# Nanobody variants against a cyanobacterial toxin

The target is a toxin from Cyanophyceae.

Target sequence: MNQVFKRPLAETDLDEIWDYIAEDSPERAANFLRKLYTKMQILVASPNIGRKRDELAPGLRSFPYGNYVIFYVPTENGIDVVRVLQGSRDVEQVFQSTEDKAETE

Starting nanobody, numbered sequentially along the chain: QWQLVESGGGLVQAGGSLRLSCTASGFTFSTVSSGWYRQTAGNEREWVAFIRRTGKATYADSVKGRFTISRDNAKNTVYLQMNSLKPEDTAVYYCAAVDIHSDARFHWGQGTPVTVSS

Here is the predicted structure of the unmutated complex.
């Protein structure tokens, strides 16, 4: 899809969300992820509704959903999903540890 | 088009064993989460066992210790080994697959009936 791109770490985050919910119910896990993806499509249509988070990384925005926060960067044709993290996480530490990935891209 | 084909169902006496197979086409099981549901007449499908693309398996409480899910990537097949079968295990068993990184939608096989007689 050229409208929503998910970085490898964001895909790992989604695996962890699946694992947490699917231990109780794979259907509930799938339902949650589908709703999360619907929110990502809303962000494609209105990429500026997320809170600016330039203090974490240039161009970064955040948008909450349930107990999680979608971290993304608007792109020409949609969004680039950087991470999907539980809202209690220490996001400054998370984004500081990812600085070296810009060199490989 | 994703397709899932179950086999291995049939009639078995209580205490017996069956092995169900589910072969996929249009995708590979190593890239998705997959597993088994079952359905009795007049009820909704209920989860039985799931295996993640990483190979971790989870089970419903009613089958833990009796059923084992496994995957053979070379054959693109997921198995459900059902041991110590009980009459309440009688159901149509459905293979399911979900690509959690894409749309998180379930894809289903046509089902294979299992009858456990006392």
């Amino acid at each position: 899809m050229n409208q929503v791109f998910k970085r490898p770490l964001a895909e790992t985050d989604l695996d962890e969300i699946w694992d947490y919910i699917a231990e109780d119910s794979p259907e509930r896990a799938a339902n949650f992820l589908r709703k999360l993806y619907t929110k990502m499509q809303i962000l494609v249509a209105s990429p500026n509704i997320g809170r600016k988070r330039d203090e974490l990384a240039p161009g970064l925005r955040s948008f909450p959903y349930g107990n999680y926060v979608i971290f993304y960067v608007p792109t020409e044709n949609g969004i680039d999903v950087v991470r999907v993290l539980q809202g209690s996480r220490d996001v400054e530490q998370v984004f500081q540890s990812t600085e070296d990935k810009a060199e490989t891209e | 088009q994703w397709q899932l084909v179950e086999s291995g169902g049939g009639l078995v006496q209580a205490g017996g064993s069956l092995r169900l197979s589910c072969t996929a086409s249009g995708f590979t099981f190593s890239t998705v989460s997959s597993g088994w549901y079952r359905q009795t007449a007049g009820n909704e499908r209920e989860w039985v066992a799931f295996i993640r693309r990483t190979g971790k398996a989870t089970y419903a409480d009613s089958v833990k210790g009796r059923f084992t899910i496994s995957r053979d990537n070379a054959k693109n097949t997921v198995y459900l080994q059902m041991n110590s079968l009980k009459p309440e295990d009688t159901a149509v068993y459905y293979c399911a697959a979900v690509d959690i990184h894409s749309d998180a939608r379930f894809h289903w096989g046509q089902g294979t009936p299992v009858t456990v007689s006392s």

All structures and binding effects here are computed predictions, not measurements.

## 1. S102A and A104V

Both replacements lie in the binder's CDR3 loop, where S102 grazes target Y37 and A104 rests against target A30 and R34. With S102A and A104V, the binder is predicted to grip the target about the same.

V104 reaches target L33 and Y37 and forms a backbone hydrogen bond to R34, but packing on target P26 and E27 diminishes. These changes may cancel. The starting sequence remains the working design.

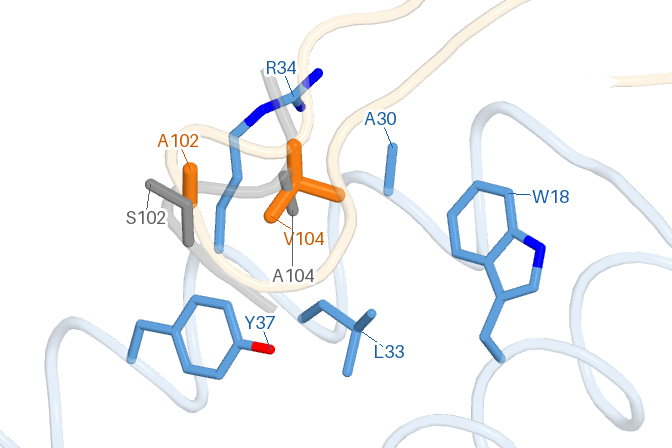
S102A and A104V near target W18, A30, L33, R34 and Y37, with old side chains gray, new ones orange and target residues blue. These views use one predicted model apiece and draw its polar contacts as dashes; a bond that most other predictions lack is treated as absent in the text.

## 2. A104V

This mutant changes only binder A104, beside target A30 and R34. Our model suggests that A104V has little effect on recognition of the target.

Valine makes the same new contacts, and binder F106 meets target W18. However, binder Y37 leaves target E27, while binder W47 and F50 leave target P26. Better packing at one spot apparently costs packing at another. The replacement is not kept.

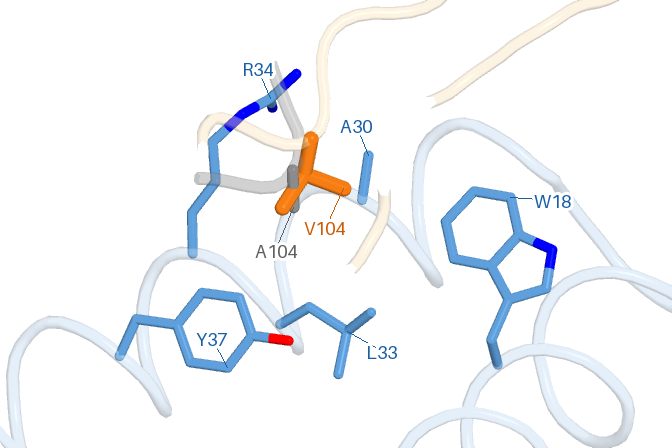
A104V with target W18, A30, L33, R34 and Y37.

## 3. S102W and D103W

In CDR3, S102 brushes target Y37, and D103 brushes target R34 and Y37. Both become tryptophan. Predicted verdict: a loss.

Despite their size, the rings make only glancing contacts, W102 extending toward target N2 and K6. They probably add hydrophobic bulk without burying it. The working design stands.

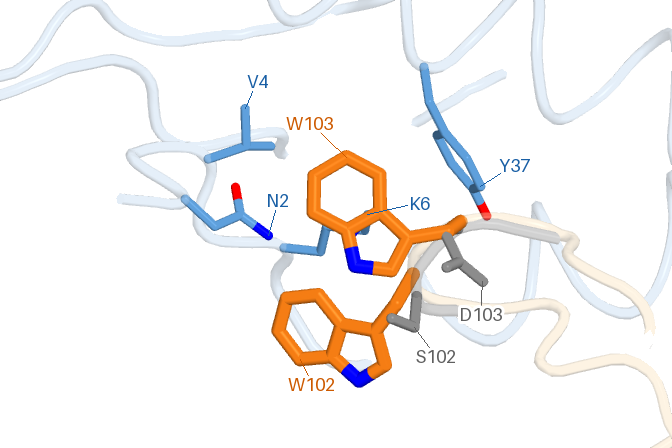
S102W and D103W with target N2, V4, K6 and Y37.

## 4. S33N

Binder S33, in CDR1, lies against W18 on a target helix. When S33N is introduced, the modeled complex is tighter.

N33 touches the same tryptophan and gains no new partner, so the contacts do not explain the improvement. Its somewhat larger side chain may fill the space better. S33N joins the working design.

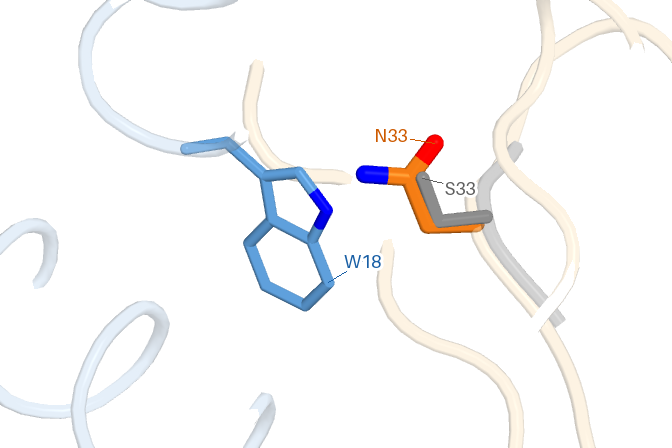
S33N beside target W18.

## 5. R52S and V98I

In CDR2, R52 forms a salt bridge with target D19, and in CDR3, V98 sits against target W18. If the binder takes on R52S and V98I, its engagement with the target is expected to be enhanced.

S52 hydrogen-bonds to D19, and I98 keeps W18 while reaching target A30. Binder T54 now meets target D15 and hydrogen-bonds to D19, which binder K56 also touches. Removing the long arginine may let CDR2 settle closer, though neither replacement is tested alone. Both are carried forward.

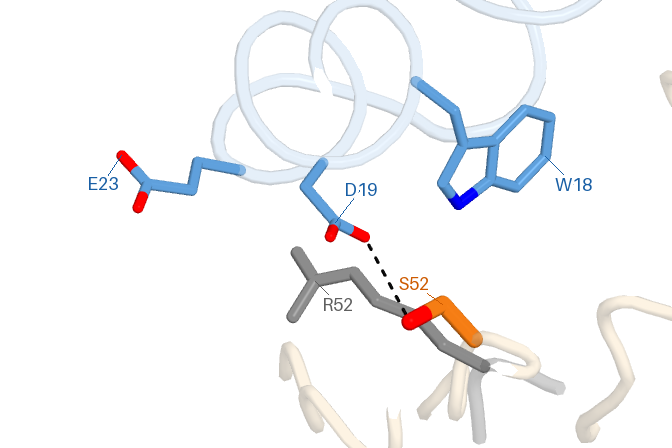
R52S with target W18, D19 and E23.

## 6. T58S and A104V

Binder T58, in CDR2, contacts target E23, while A104 at this stage offers only a backbone hydrogen bond to target R34. The T58S, A104V mutant is predicted to bind more tightly than the working design.

S58 stays against E23. V104 keeps the hydrogen bond and adds packing against target A30, R34 and Y37, a helical surface plausibly suited to a compact hydrophobic group. Since A104V is neutral in the starting sequence, the gain could reflect T58S, the changed background or both. The pair enters the working design.

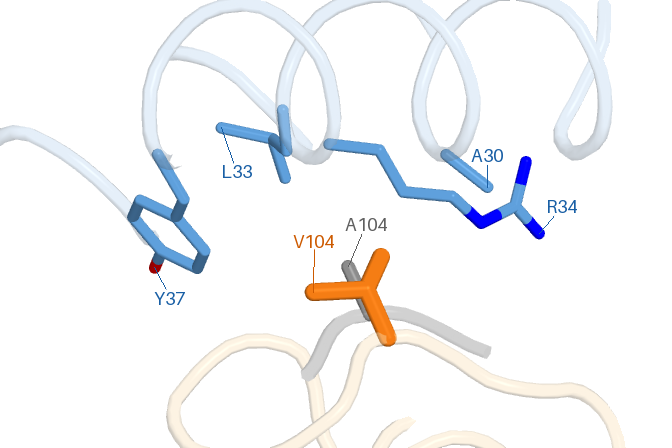
A104V with target A30, L33, R34 and Y37.

## 7. R53H and I100L

R53, in CDR2, forms a salt bridge with target D15. I100, in CDR3, nestles against target W18 and L33, with a backbone hydrogen bond to target Y37. With R53H and I100L, the binder's predicted grip is far worse.

H53 hydrogen-bonds to D15 but loses the salt bridge, while L100 keeps isoleucine's partners. Histidine's usual lack of charge is a plausible cause, although leucine's different branching may also matter. Neither is kept.

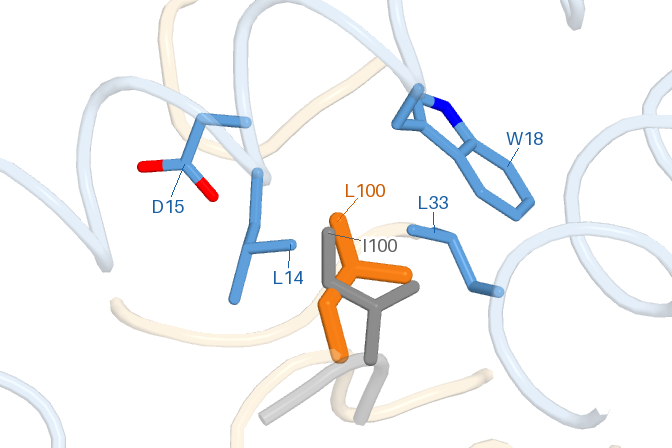
I100L with target L14, D15, W18 and L33.

## 8. F50V and S58K

Within CDR2, F50 spans target W18 and P26, and S58 touches target E23. Our model suggests that F50V with S58K hinders recognition of the target.

V50 retains P26 but loses W18. K58 forms a salt bridge with E23, yet binder K56 loses its own bridge to that residue. The mutant seems to give up aromatic packing while merely exchanging ion pairs, and it is set aside.

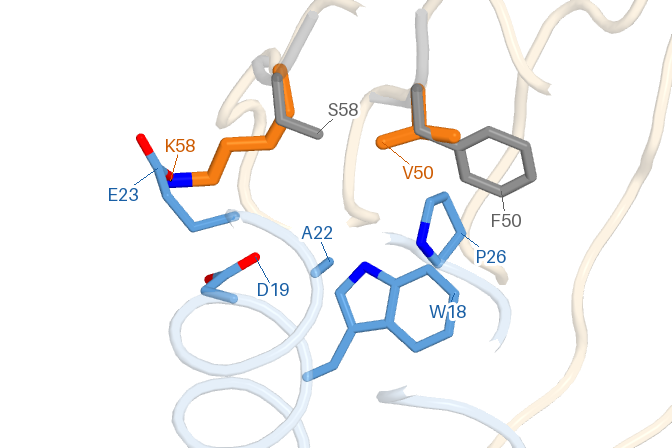
F50V and S58K with target W18, D19, A22, E23 and P26.

## 9. N33F and I100T

Binder N33 and I100 both touch target W18, and I100 also meets target L33 and Y37. They become phenylalanine and threonine, respectively. Predicted verdict: a large loss.

Both keep their partners, but in the binder framework, Y37 loses packing against target E27, and W47 against target D24 and S25. The bulky ring may shift the binder, and polar threonine may suit the hydrophobic patch poorly. The working design is unchanged.

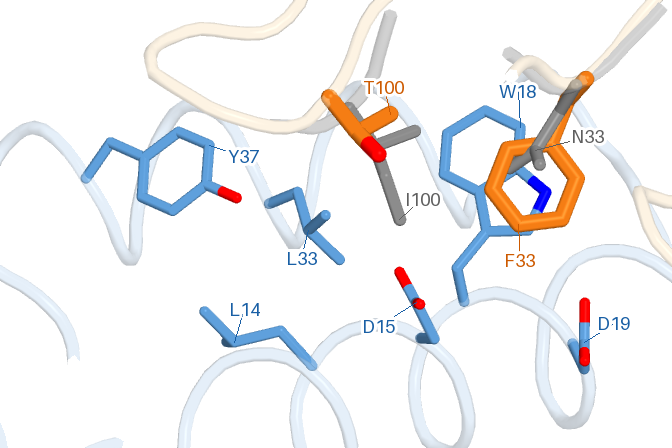
N33F and I100T with target L14, D15, W18, D19, L33 and Y37.

## 10. N33Y

Here only binder N33, next to target W18, changes. When N33Y is introduced, the computed complex is weaker.

Y33 keeps W18 and hydrogen-bonds to target D19, but binder S52 loses its bond to D19, and binder W47 parts from target D24 and S25. An aromatic ring here probably crowds the surrounding interface. Asparagine stays.

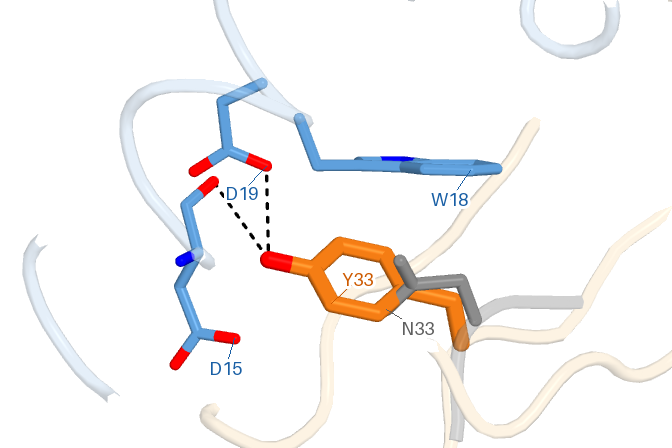
N33Y with target D15, W18 and D19.

## 11. T54K and V104E

T54, in CDR2, touches target D15 and hydrogen-bonds to D19, while binder V104 covers target A30, R34 and Y37. If the binder takes on T54K and V104E, its engagement is predicted to be severely impaired.

K54 loses the hydrogen bond, and E104 loses packing against A30 and R34. Neither forms a salt bridge, despite opposite charges nearby. Fit seems to matter more than charge here, though the blame cannot be divided. Both are dropped.

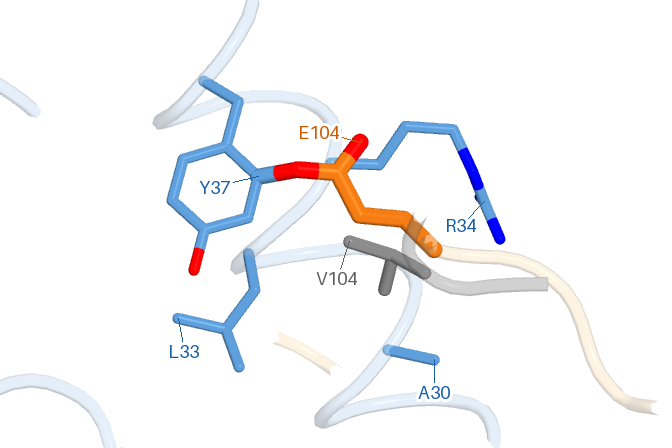
V104E with target A30, L33, R34 and Y37.

## 12. N33Y and K56Y

Binder N33 contacts target W18. K56, in CDR2, lies along target D19 and forms a salt bridge with E23. The double tyrosine mutant is expected to bind less tightly than the working design.

Y33 hydrogen-bonds to target D19 and the backbone of D15, but binder S52 again loses its bond. Y56 only skims E23. Losing the salt bridge may hurt, but N33Y is unfavorable alone, so the effect of K56Y is uncertain. Neither is adopted.

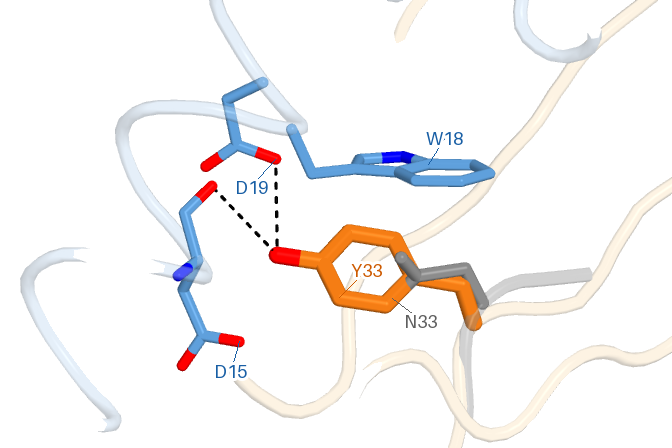
N33Y beside target D15, W18 and D19.

## 13. I100V and H101V

In CDR3, I100 lies against target W18 and L33, while H101 touches target E11 and hydrogen-bonds to D15. With I100V and H101V, the modeled binder grips the target worse.

V100 keeps the same partners. V101 makes a backbone hydrogen bond to target K6 but loses E11 and D15. A nonpolar side chain probably suits these acids poorly, and the smaller V100 may also contribute. The working design stands.

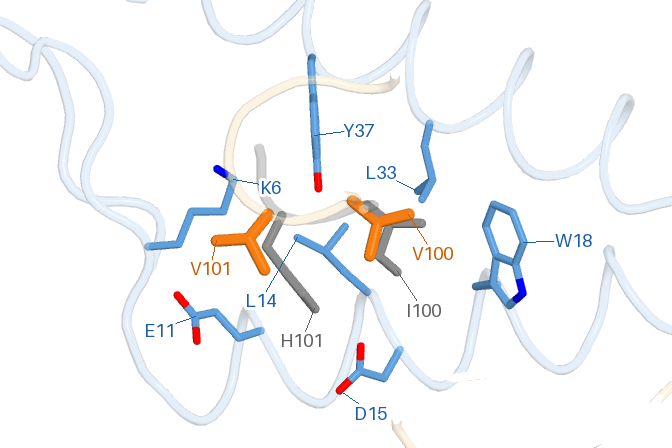
I100V and H101V with target K6, E11, L14, D15, W18, L33 and Y37.

## 14. R105E

R105, in CDR3, has no lasting contact with the target in the working design. Our model suggests that R105E leaves recognition essentially unchanged.

E105 only grazes target R34, and binder F106 loses packing against target E27. The position seems too peripheral for a charge reversal to matter. Arginine is retained.

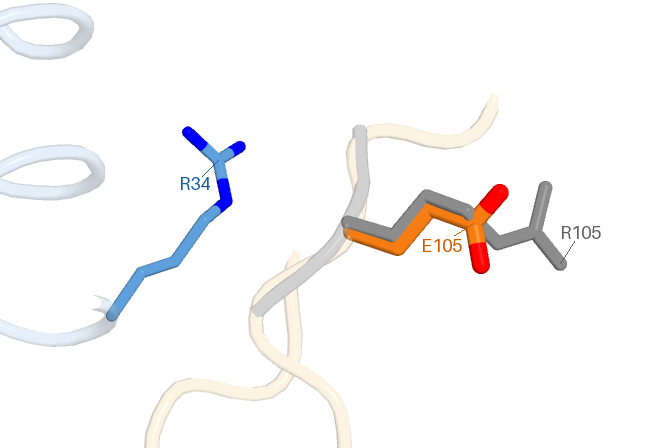
R105E near target R34.

## 15. F50L and I100K

Binder F50 contacts target W18 and P26, and binder I100 contacts target W18, L33 and Y37. They become leucine and lysine, respectively. Predicted verdict: a large loss.

L50 loses P26, and framework packing against target D24, S25 and E27 falls away. K100 keeps its partners and adds a salt bridge to target D15. That bridge probably cannot repay the lost packing and the cost of placing a charge in a hydrophobic patch. Neither replacement is kept.

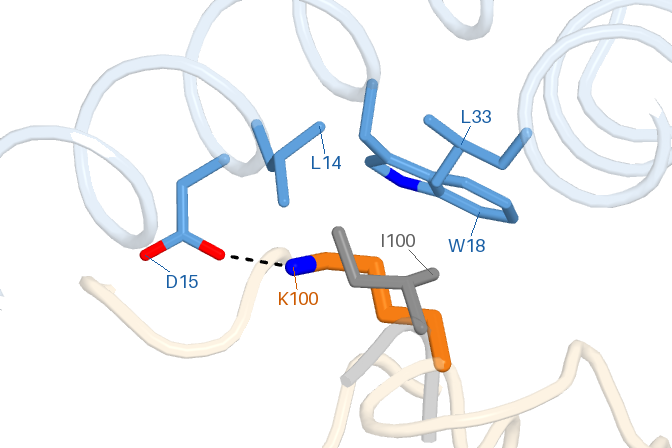
I100K with target L14, D15, W18 and L33.

## 16. T28A

Binder T28, in CDR1, makes no consistent contact with the target. When T28A is introduced, the predicted complex is about as tight as before.

A28 also stays clear of the target, which likely explains the tolerance, although binder F106 loses packing against target E27. Threonine stays.

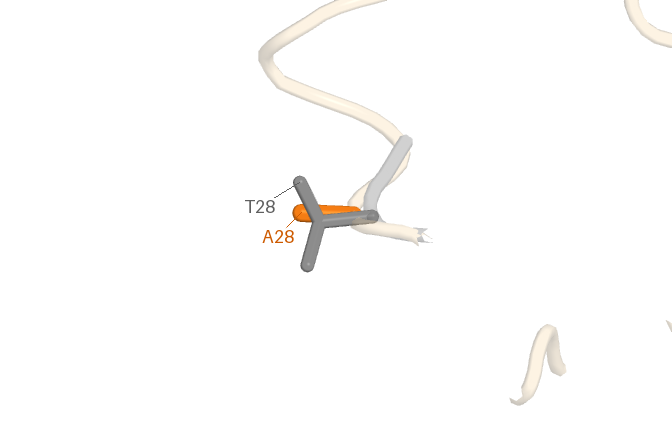
T28A, with no target residue close enough to draw.

## 17. H101W

Binder H101 rests on target E11 and hydrogen-bonds to D15. If the binder takes on H101W, its engagement is expected to be impaired.

W101 spreads across target E11, L14 and D15 but lacks the hydrogen bond. As with valine here, losing that polar interaction may outweigh the new contacts. Histidine is retained.

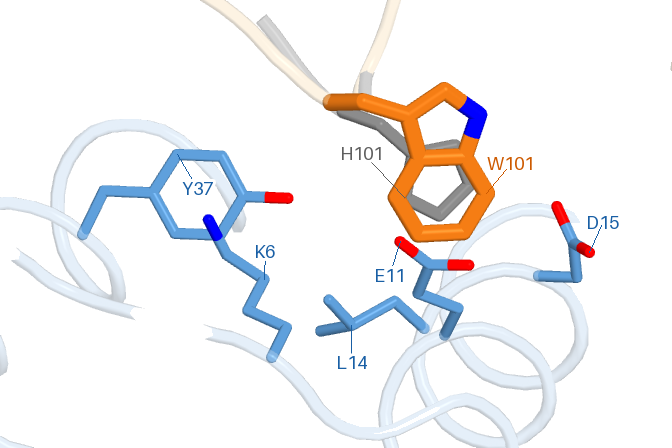
H101W with target K6, E11, L14, D15 and Y37.

## The resulting design

The best design overall is mutant 6, carrying S33N, R52S, T58S, V98I and A104V. It is predicted to bind far better than the start, and its interface is modeled with confidence.

Final sequence: QWQLVESGGGLVQAGGSLRLSCTASGFTFSTVNSGWYRQTAGNEREWVAFISRTGKASYADSVKGRFTISRDNAKNTVYLQMNSLKPEDTAVYYCAAIDIHSDVRFHWGQGTPVTVSS

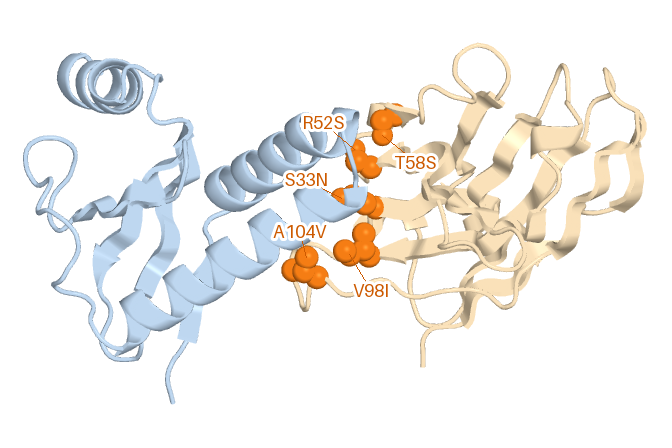
The whole final complex, with the target pale blue, the binder pale orange and side chains that differ from the start as orange spheres.

## What this target wants from a binder

The predictions favor close packing around target W18, supplied by binder N33, F50, I98 and I100. Asparagine at 33 outperforms both serine and tyrosine. An aromatic ring at 50 and isoleucine at 100 appear worth keeping, though the evidence comes from paired replacements. Compact, hydrophobic V104 covers target A30, R34 and Y37, while binder Y37, W47 and F106 hold the target stretch from D24 to A30.

Along the target's acidic E11, D15, D19 and E23, the models favor well-placed polar groups on the binder: positive R53 and K56 for salt bridges, small hydroxyl-bearing residues at 52, 54 and 58, and a hydrogen-bonding histidine at 101. Binder positions 28 and 105 tolerate the replacements tried.

The predictions disfavor aromatic bulk at binder position 33, tryptophan at 101 or at 102 and 103 together, and combinations that put polar or charged side chains at 100 or 104. A new hydrogen bond or salt bridge is not expected to help by default, so weigh it against the contacts it displaces.